# A helical minibinder against a Stappiaceae DUF2147 protein

The starting design was a 67-residue minibinder that laid two helices against a DUF2147 domain-containing protein from Stappiaceae. All structures and binding outcomes here were predicted, and none was measured.

Target sequence: MVPFSFFGSAFPACRLYSRAGLFALLLAGAGGEALAAPDINGKWQTPAGAVIQIDKCGKVPCGKIVRFPAPKGYSMENTPDINNKDASKRKRKVLGLTVLWRLAPEKDGWKGRVYDPRRGFSANATVRRKNASALEVQGCVRVVFNVCEKETWRRVD

Starting design: NMTLAEALRAKAILDYAMEVQARVTKEAGGGALGDKFISQYNLLVELHKETIKLIEEAKKREAAANQ

This is the structural model for those sequences.
């Protein structure tokens, strides 16, 4: 069983539904200025123990796996992307894999795509800076409605 | 006319969605929010049944094409 699931190990439902009391729907800012995108560069550890390096990839940031707990029987350097649902991608290495991409600025974060090598498919991502040492990363899959999970990535650099 | 690969990918995403939905439904408990989450989970169950049928149909098409 592979220990490096970004979303699988963050299943304590984070009491996210308990934050409804702070929710204030403010639509007044719809004519918003172009928001300065928060700086999310750095090395960030997921709850599963992977380290994602976010850095510039051209004009926008992208995230690459630079460390992870290798599954039994593999080294970090030779672990293949074996769970990928596209069979043609299963031989690629997990180390160095781009797992956050197509990031575009949003009001208080970035929106794009995230890939989870344990699950073998990608999801829609939202990334927000919680504070100097933490990101909130939300991954959503869309069936007939969005199904989402959140996790916190902690700075390690 | 879904290929087998497409149907298997759809099933993998749906299995994940059902896992998450089941957890949030349990955590919501009862009331209107819980009822909504149960209805959404039941929709995913129906989609899962359809996806299984699509996989079986795609397997039959591939077996016939390989004879």
């Amino acid at each position: 069983m592979v220990p490096f699931s970004f979303f699988g190990s963050a299943f304590p439902a984070c009491r996210l539904y308990s934050r409804a009391g702070l929710f204030a729907l403010l639509l007044a800012g719809a004519g918003g200025e172009a928001l300065a995108a928060p700086d999310i560069n750095g090395k960030w550890q997921t709850p599963a123990g992977a380290v994602i390096q976010i850095d510039k990839c051209g004009k926008v940031p992208c995230g690459k796996i630079v460390r992870f707990p290798a599954p039994k029987g593999y080294s970090m350097e030779n672990t293949p992307d074996i769970n990928n649902k596209d069979a043609s991608k299963r031989k690629r290495k997990v180390l160095g894999l781009t797992v956050l991409w197509r990031l575009a600025p949003e009001k208080d974060g970035w929106k794009g795509r995230v890939y989870d090598p344990r699950r073998g498919f990608s999801a829609n991502a939202t990334v927000r800076r919680k504070n100097a040492s933490a990101l909130e990363v939300q991954g959503c899959v869309r069936v007939v409605f969005n199904v989402c999970e959140k996790e916190t990535w902690r700075r390690v650099d | 006319n879904m290929t087998l690969a497409e149907a298997l990918r759809a099933k993998a995403i749906l299995d994940y969605a059902m896992e998450v939905q089941a957890r949030v439904t349990k955590e919501a408990g009862g009331g209107a929010l819980g009822d909504k989450f149960i209805s959404q989970y039941n929709l995913l169950v129906e989609l899962h049944k359809e996806t299984i049928k699509l996989i079986e149909e795609a397997k039959k098409r591939e077996a016939a094409a390989n004879q």

Helix 1 crossed the target's strands, with binder A12, I13, Y16, A17 and V20 covering a hydrophobic patch formed by target F121, V141 and V147. Beside it, binder E19 and R23 made salt bridges to target R119 and E149, respectively. Helix 2 rested Q40, L43, L44 and L47 against the target loop carrying V143, V144 and F145.

Each mutant was built from and compared with the reference, meaning the best design so far, initially the starting design.

## Helix 1 at target R119 and E149

Predicted binding after R23L and L47F was much weaker. Binder R23 had paired with target E149 and L47 had touched target V144, but the mutant could not be placed reliably. Leucine cannot form the salt bridge, a plausible cause, although the larger phenylalanine may have contributed.

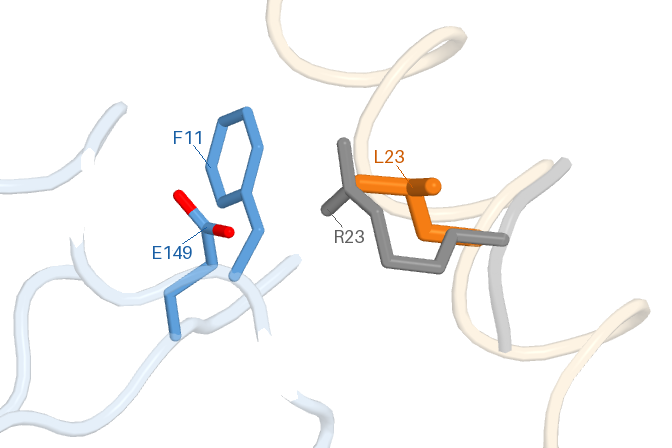
R23L overlaid on the earlier pose, with the old side chain gray, the new one orange, and target F11 and E149 blue. The close-ups each come from a single predicted structure, whose polar contacts are dashed; the text follows the consensus of the predictions, so the two can differ.

Grafting Y16L onto the reference greatly loosened its modelled grip. The tyrosine had lain against target R119, F121, V141 and E149, hydrogen bonding to the last. No dependable pose emerged with leucine, which presumably lacked the reach and flat face to cover this patch.

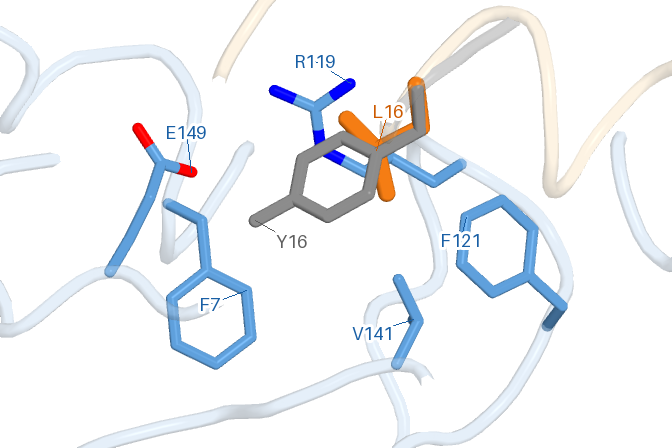
Y16L on the earlier pose, with target R119, F121, V141 and E149.

Under E19W, predicted binding was worse. Binder E19 had formed the salt bridge to target R119, and the mutant's placement was uncertain. A bulky, neutral ring probably left that arginine without a charged partner.

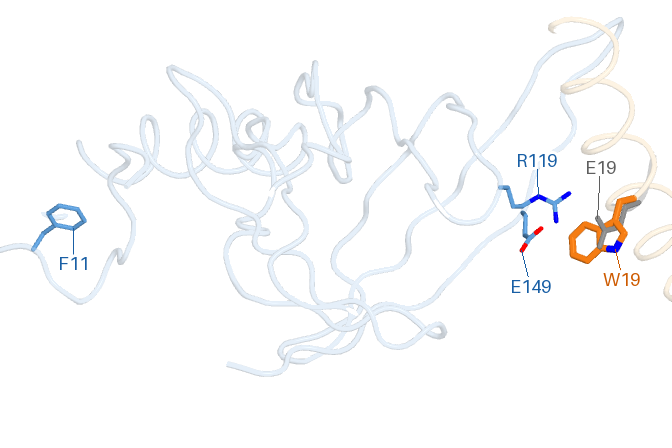
E19W with target F11, R119 and E149.

## Helix 1 from target K85 across the strands

Against the reference, R9H was computed to be positive for binding, and this mutant became the reference. Histidine touched target K85 as arginine had, and the pose shifted. Less positive charge beside the lysine may have helped, though the contacts alone did not explain the gain.

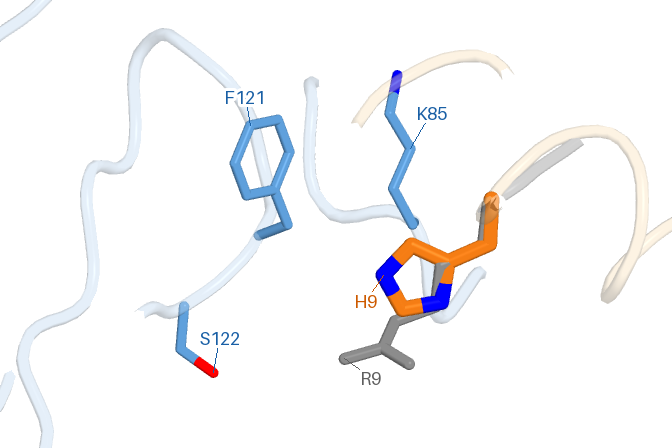
R9H with target K85, F121 and S122.

I13Y with V20Y was predicted to impair binding severely. Binder I13 had sat against target F121 and V141, and V20 against target V147 and E149. The mutant had no trustworthy pose, suggesting that one or both tyrosines were too large for these sites.

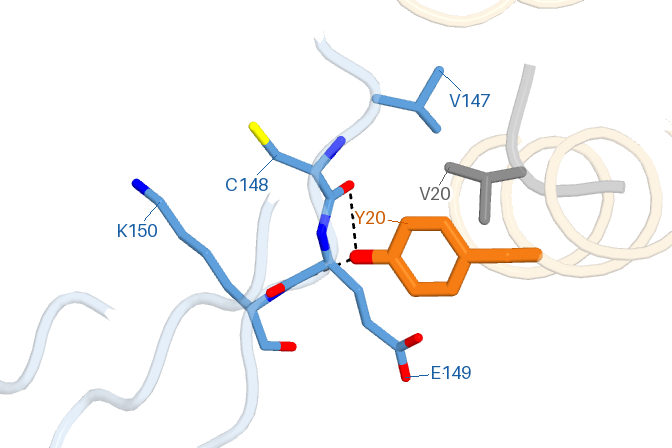
V20Y with target V147, C148, E149 and K150.

Modelled binding after V20H alone was weaker. Valine's fit against target V147 and E149 gave way to an uncertain placement. A polar ring was probably a poor replacement for a compact hydrophobic group lying against the strand.

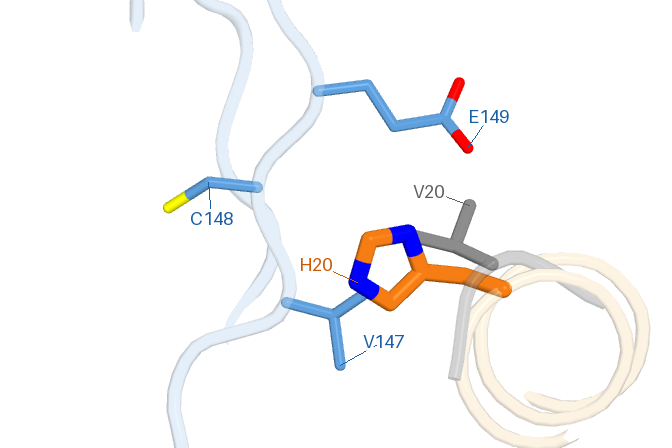
V20H with target V147, C148 and E149.

Adding A12K, I13M and Q40V to the reference sharply loosened its predicted hold. Binder A12 had met target K85 and F121, I13 had met target F121 and V141, and Q40 had met target F145. No reliable pose remained. A long, positive side chain beside target K85 was one suspect, but the substitutions were not tested separately.

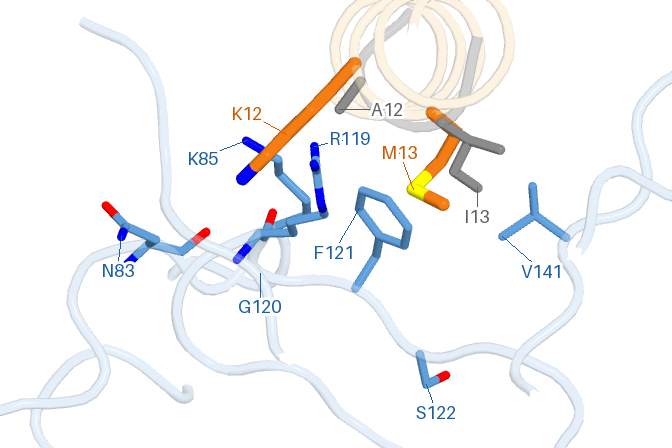
I13M and A12K on the earlier pose, with target K85, F121 and V141.

Under Y16R and L44W, computed binding was far worse. Binder Y16 had covered the hydrophobic patch and hydrogen bonded to target E149, while L44 had leaned on target V143 and F145. The mutant's position was unresolved. Arginine may have been repelled by target R119, or tryptophan may have crowded the loop.

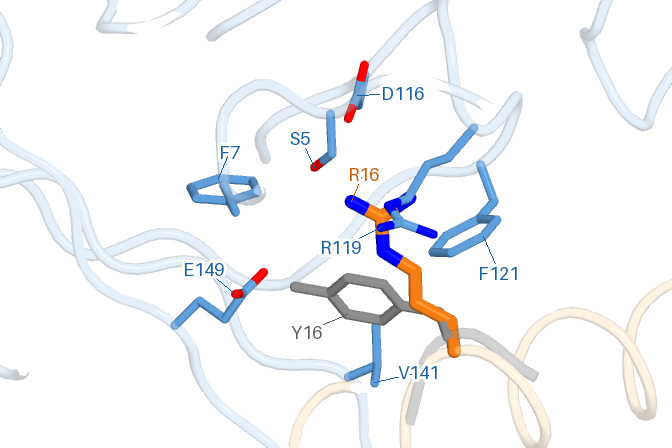
Y16R on the earlier pose, with target R119, F121, V141 and E149.

The computed outcome for R23D was strongly negative for binding. An acid replaced the arginine that had paired with target E149, and no convincing pose was found. Like charges probably repelled, and the result agreed with the earlier R23L mutant in pointing to this salt bridge as important.

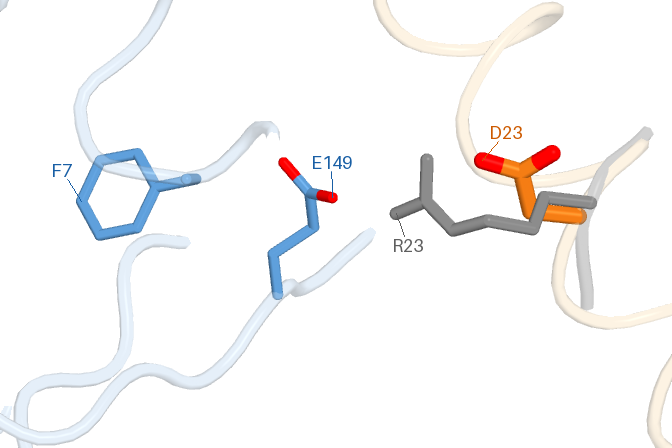
R23D on the earlier pose, with target F7 and E149.

Y16W was predicted to improve binding greatly, and it was carried forward with H9. Tryptophan kept the tyrosine's contacts with target R119, F121 and V141 and its hydrogen bond to target E149, while also lying against target V147 and E149. Elsewhere, binder H9 reached target F121 and Q21 reached target F145, though A12 left target K85. The broader indole probably covered the patch more fully while still offering a hydrogen-bond donor.

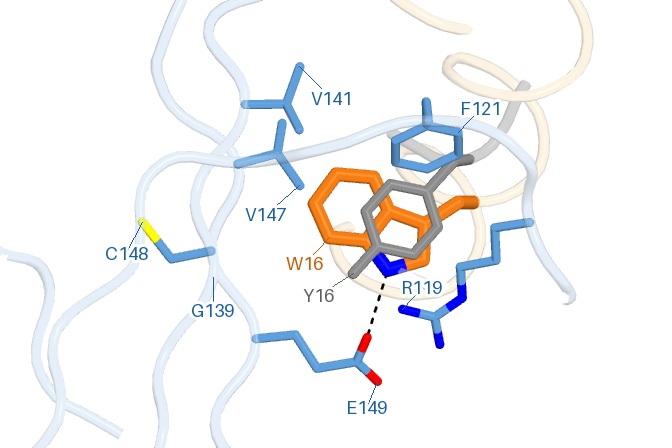
Y16W with target R119, F121, V141, V147 and E149.

Predicted binding after H9Q, V20L and E27R was much weaker. Binder Q9 still touched target K85 and F121, L20 still touched target V147 and E149, and position 27 had no lasting contact before or after. Binder A12 gained target F121 and W16 gained target C148, but R23 lost its salt bridge to target E149. That loss may have outweighed the gains, with either the larger leucine or the new arginine a turn away disturbing R23.

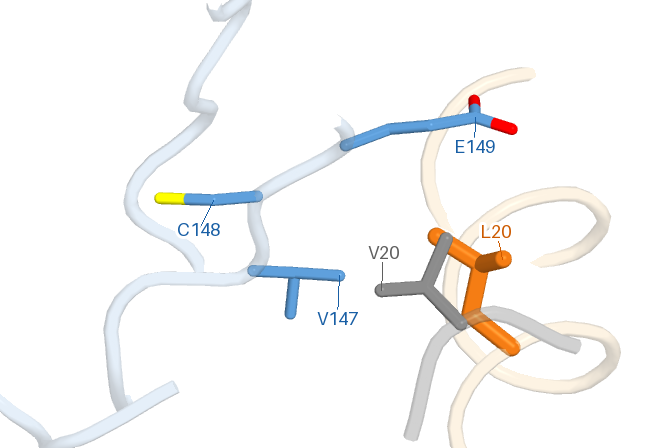
V20L with target V147, C148 and E149.

## The rim and the central patch

Grafting H9E, V24K and L43I onto the reference improved its modelled grip, and all three were kept. In a shifted pose, binder E9 retained target K85 and F121 and added a hydrogen bond to the backbone of target S122. Binder K24 grazed target C148, where valine had made no steady contact, and I43 kept target F145 but let go of target V144.

Binder A5, L8 and A12 picked up target D86, K85 and F121, respectively, while W16 lost its hydrogen bond to target E149 and Q21 drew back from target F145. An acid that accepted a backbone hydrogen bond beside a lysine was a plausible source of the gain, but its share was not isolated.

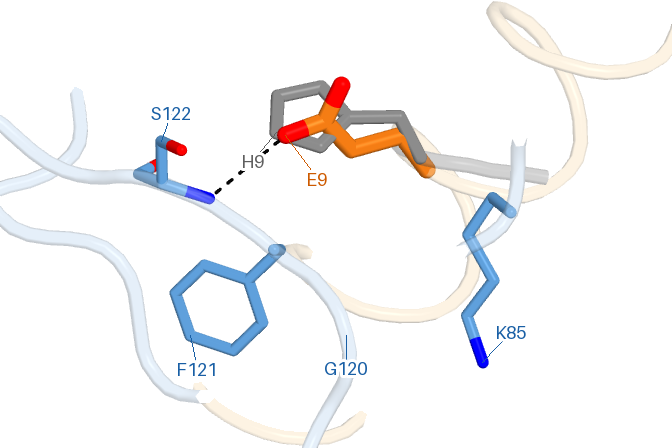
H9E with target K85, F121 and S122, the old binder overlaid on the new pose.

Under L33K, predicted binding was essentially unaffected, and the reference stood. Neither side chain at this helix 2 position engaged the target consistently, which probably explained why the added charge mattered so little.

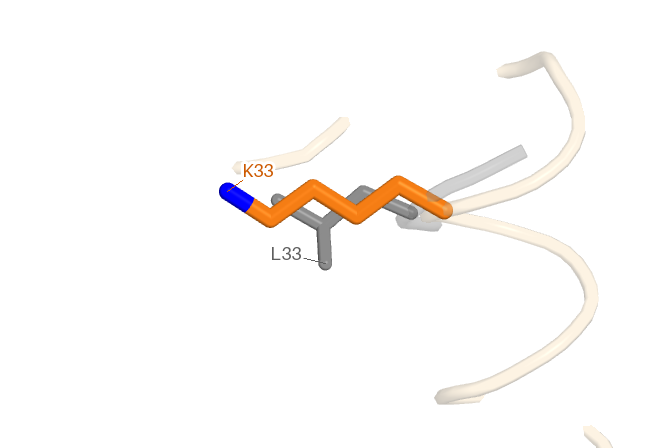
L33K, with no target residue near enough to draw.

Relative to the reference, A5W with E9Q was computed to be negative for binding. Binder W5 kept alanine's contact with target D86 and added target K85. Binder Q9 retained only target K85, losing target F121 and the hydrogen bond to target S122, and A12 also came away from target F121. Losing the glutamate's interactions may have been the cost, although the bulky tryptophan could also have been responsible.

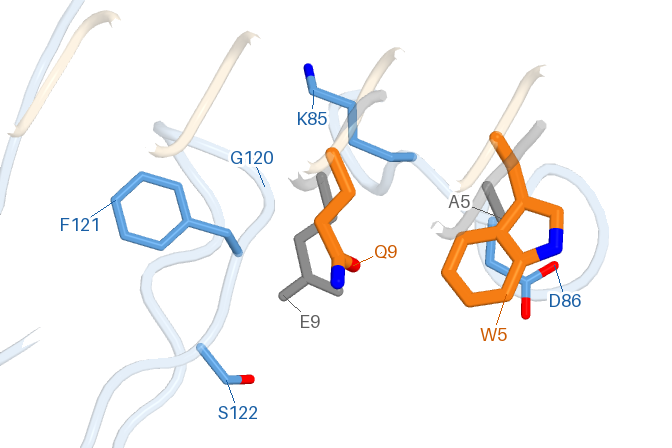
E9Q and A5W with target K85, D86, F121 and S122.

E9Q, A12D and W16V together were expected to impair binding severely. The pose shifted, binder Q9 made no sustained contact, and D12 only brushed target K85 where alanine had rested on target F121. Of the tryptophan's broad footprint, V16 kept just target F121. Binder A5, L8 and I13 also lost contacts. Removing the central ring probably did much of the damage, though its effect could not be separated from the others.

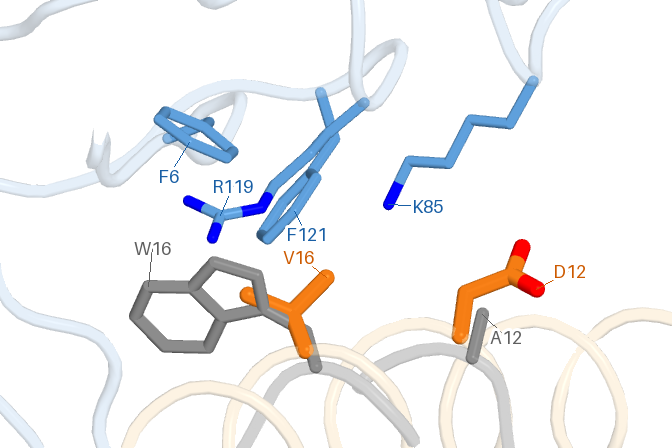
W16V and A12D with target K85, R119 and F121, the old binder overlaid on the new pose.

## Helix 1 beside target V143 to V147

Predicted binding after A10R and Q21V was stronger, and this mutant became the reference. Binder R10 lightly touched target V143, whereas alanine had had no steady partner. Binder V21 settled against target V147, where glutamine had only skimmed target F145 and V147. On helix 2, L47 replaced L44 against target V143. A hydrophobic valine plausibly suited this nonpolar edge, but neither substitution was tried alone.

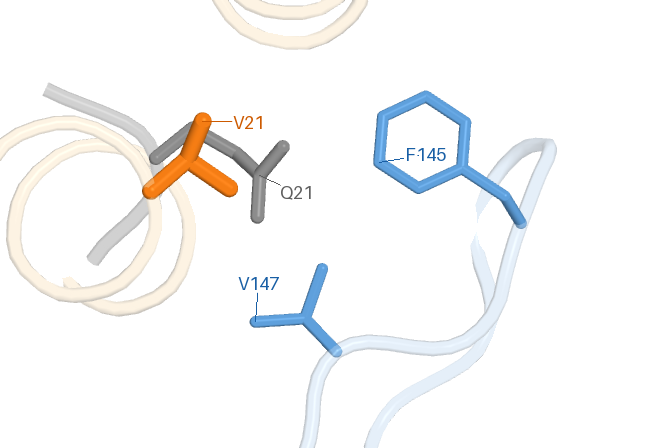
Q21V with target F145 and V147.

Introducing L14V left the reference's modelled grip about the same, and it was not kept. The shorter valine scarcely reached target V143, against which leucine had rested. Meanwhile, binder I43 and L47 gained target V144 and L44 regained target V143, so helix 2 may have made up the difference.

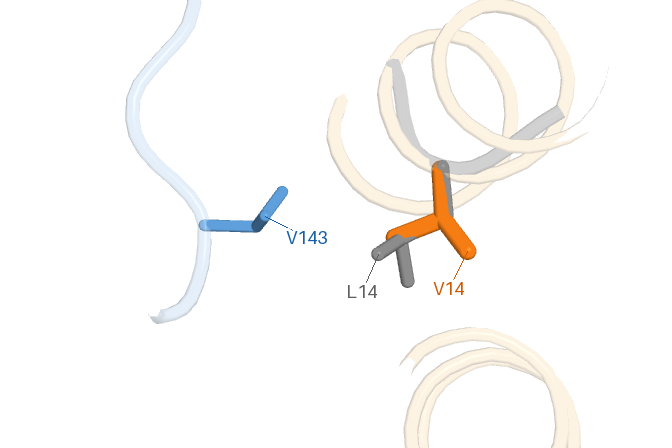
L14V with target V143.

## The whole interface

The best design carried R9E, A10R, Y16W, Q21V, V24K and L43I relative to the start. It was predicted to bind far better than the starting design, with a confidently modelled interface.

Final design: NMTLAEALERKAILDWAMEVVARKTKEAGGGALGDKFISQYNILVELHKETIKLIEEAKKREAAANQ

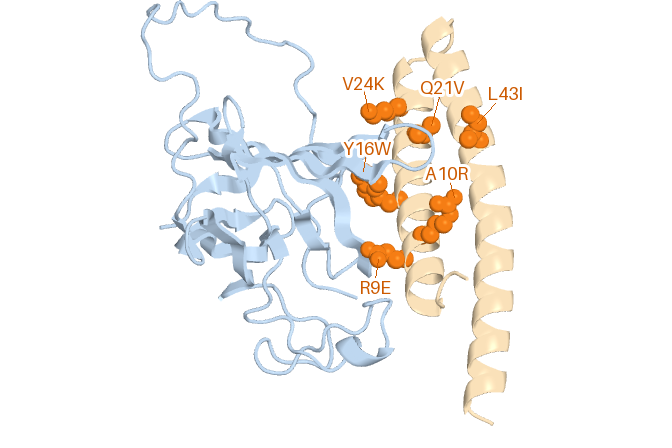
The final complex, with the target pale blue, the binder pale orange and side chains that differ from the start as orange spheres.

The predictions favored a large aromatic at binder position 16, best of all tryptophan, spread over target F121, V141 and V147 and reaching target R119 and E149. Around it, they favored small or branched hydrophobic residues, as in binder A12, I13, A17, V20 and V21, with helix 2 positions 40, 43, 44 and 47 covering target V143 and F145. The preferred charges complemented the target's: binder R23 opposite target E149, binder E19 opposite target R119 and, less certainly, binder E9 beside target K85 and the backbone of target S122.

The predictions disfavored replacing the ring at binder position 16 with a smaller or charged side chain, breaking either salt bridge, or enlarging position 20. Mutants with a charge at position 12 also fared badly, though always alongside other substitutions. Valine at position 14 and lysine at position 33 were tolerated without predicted benefit.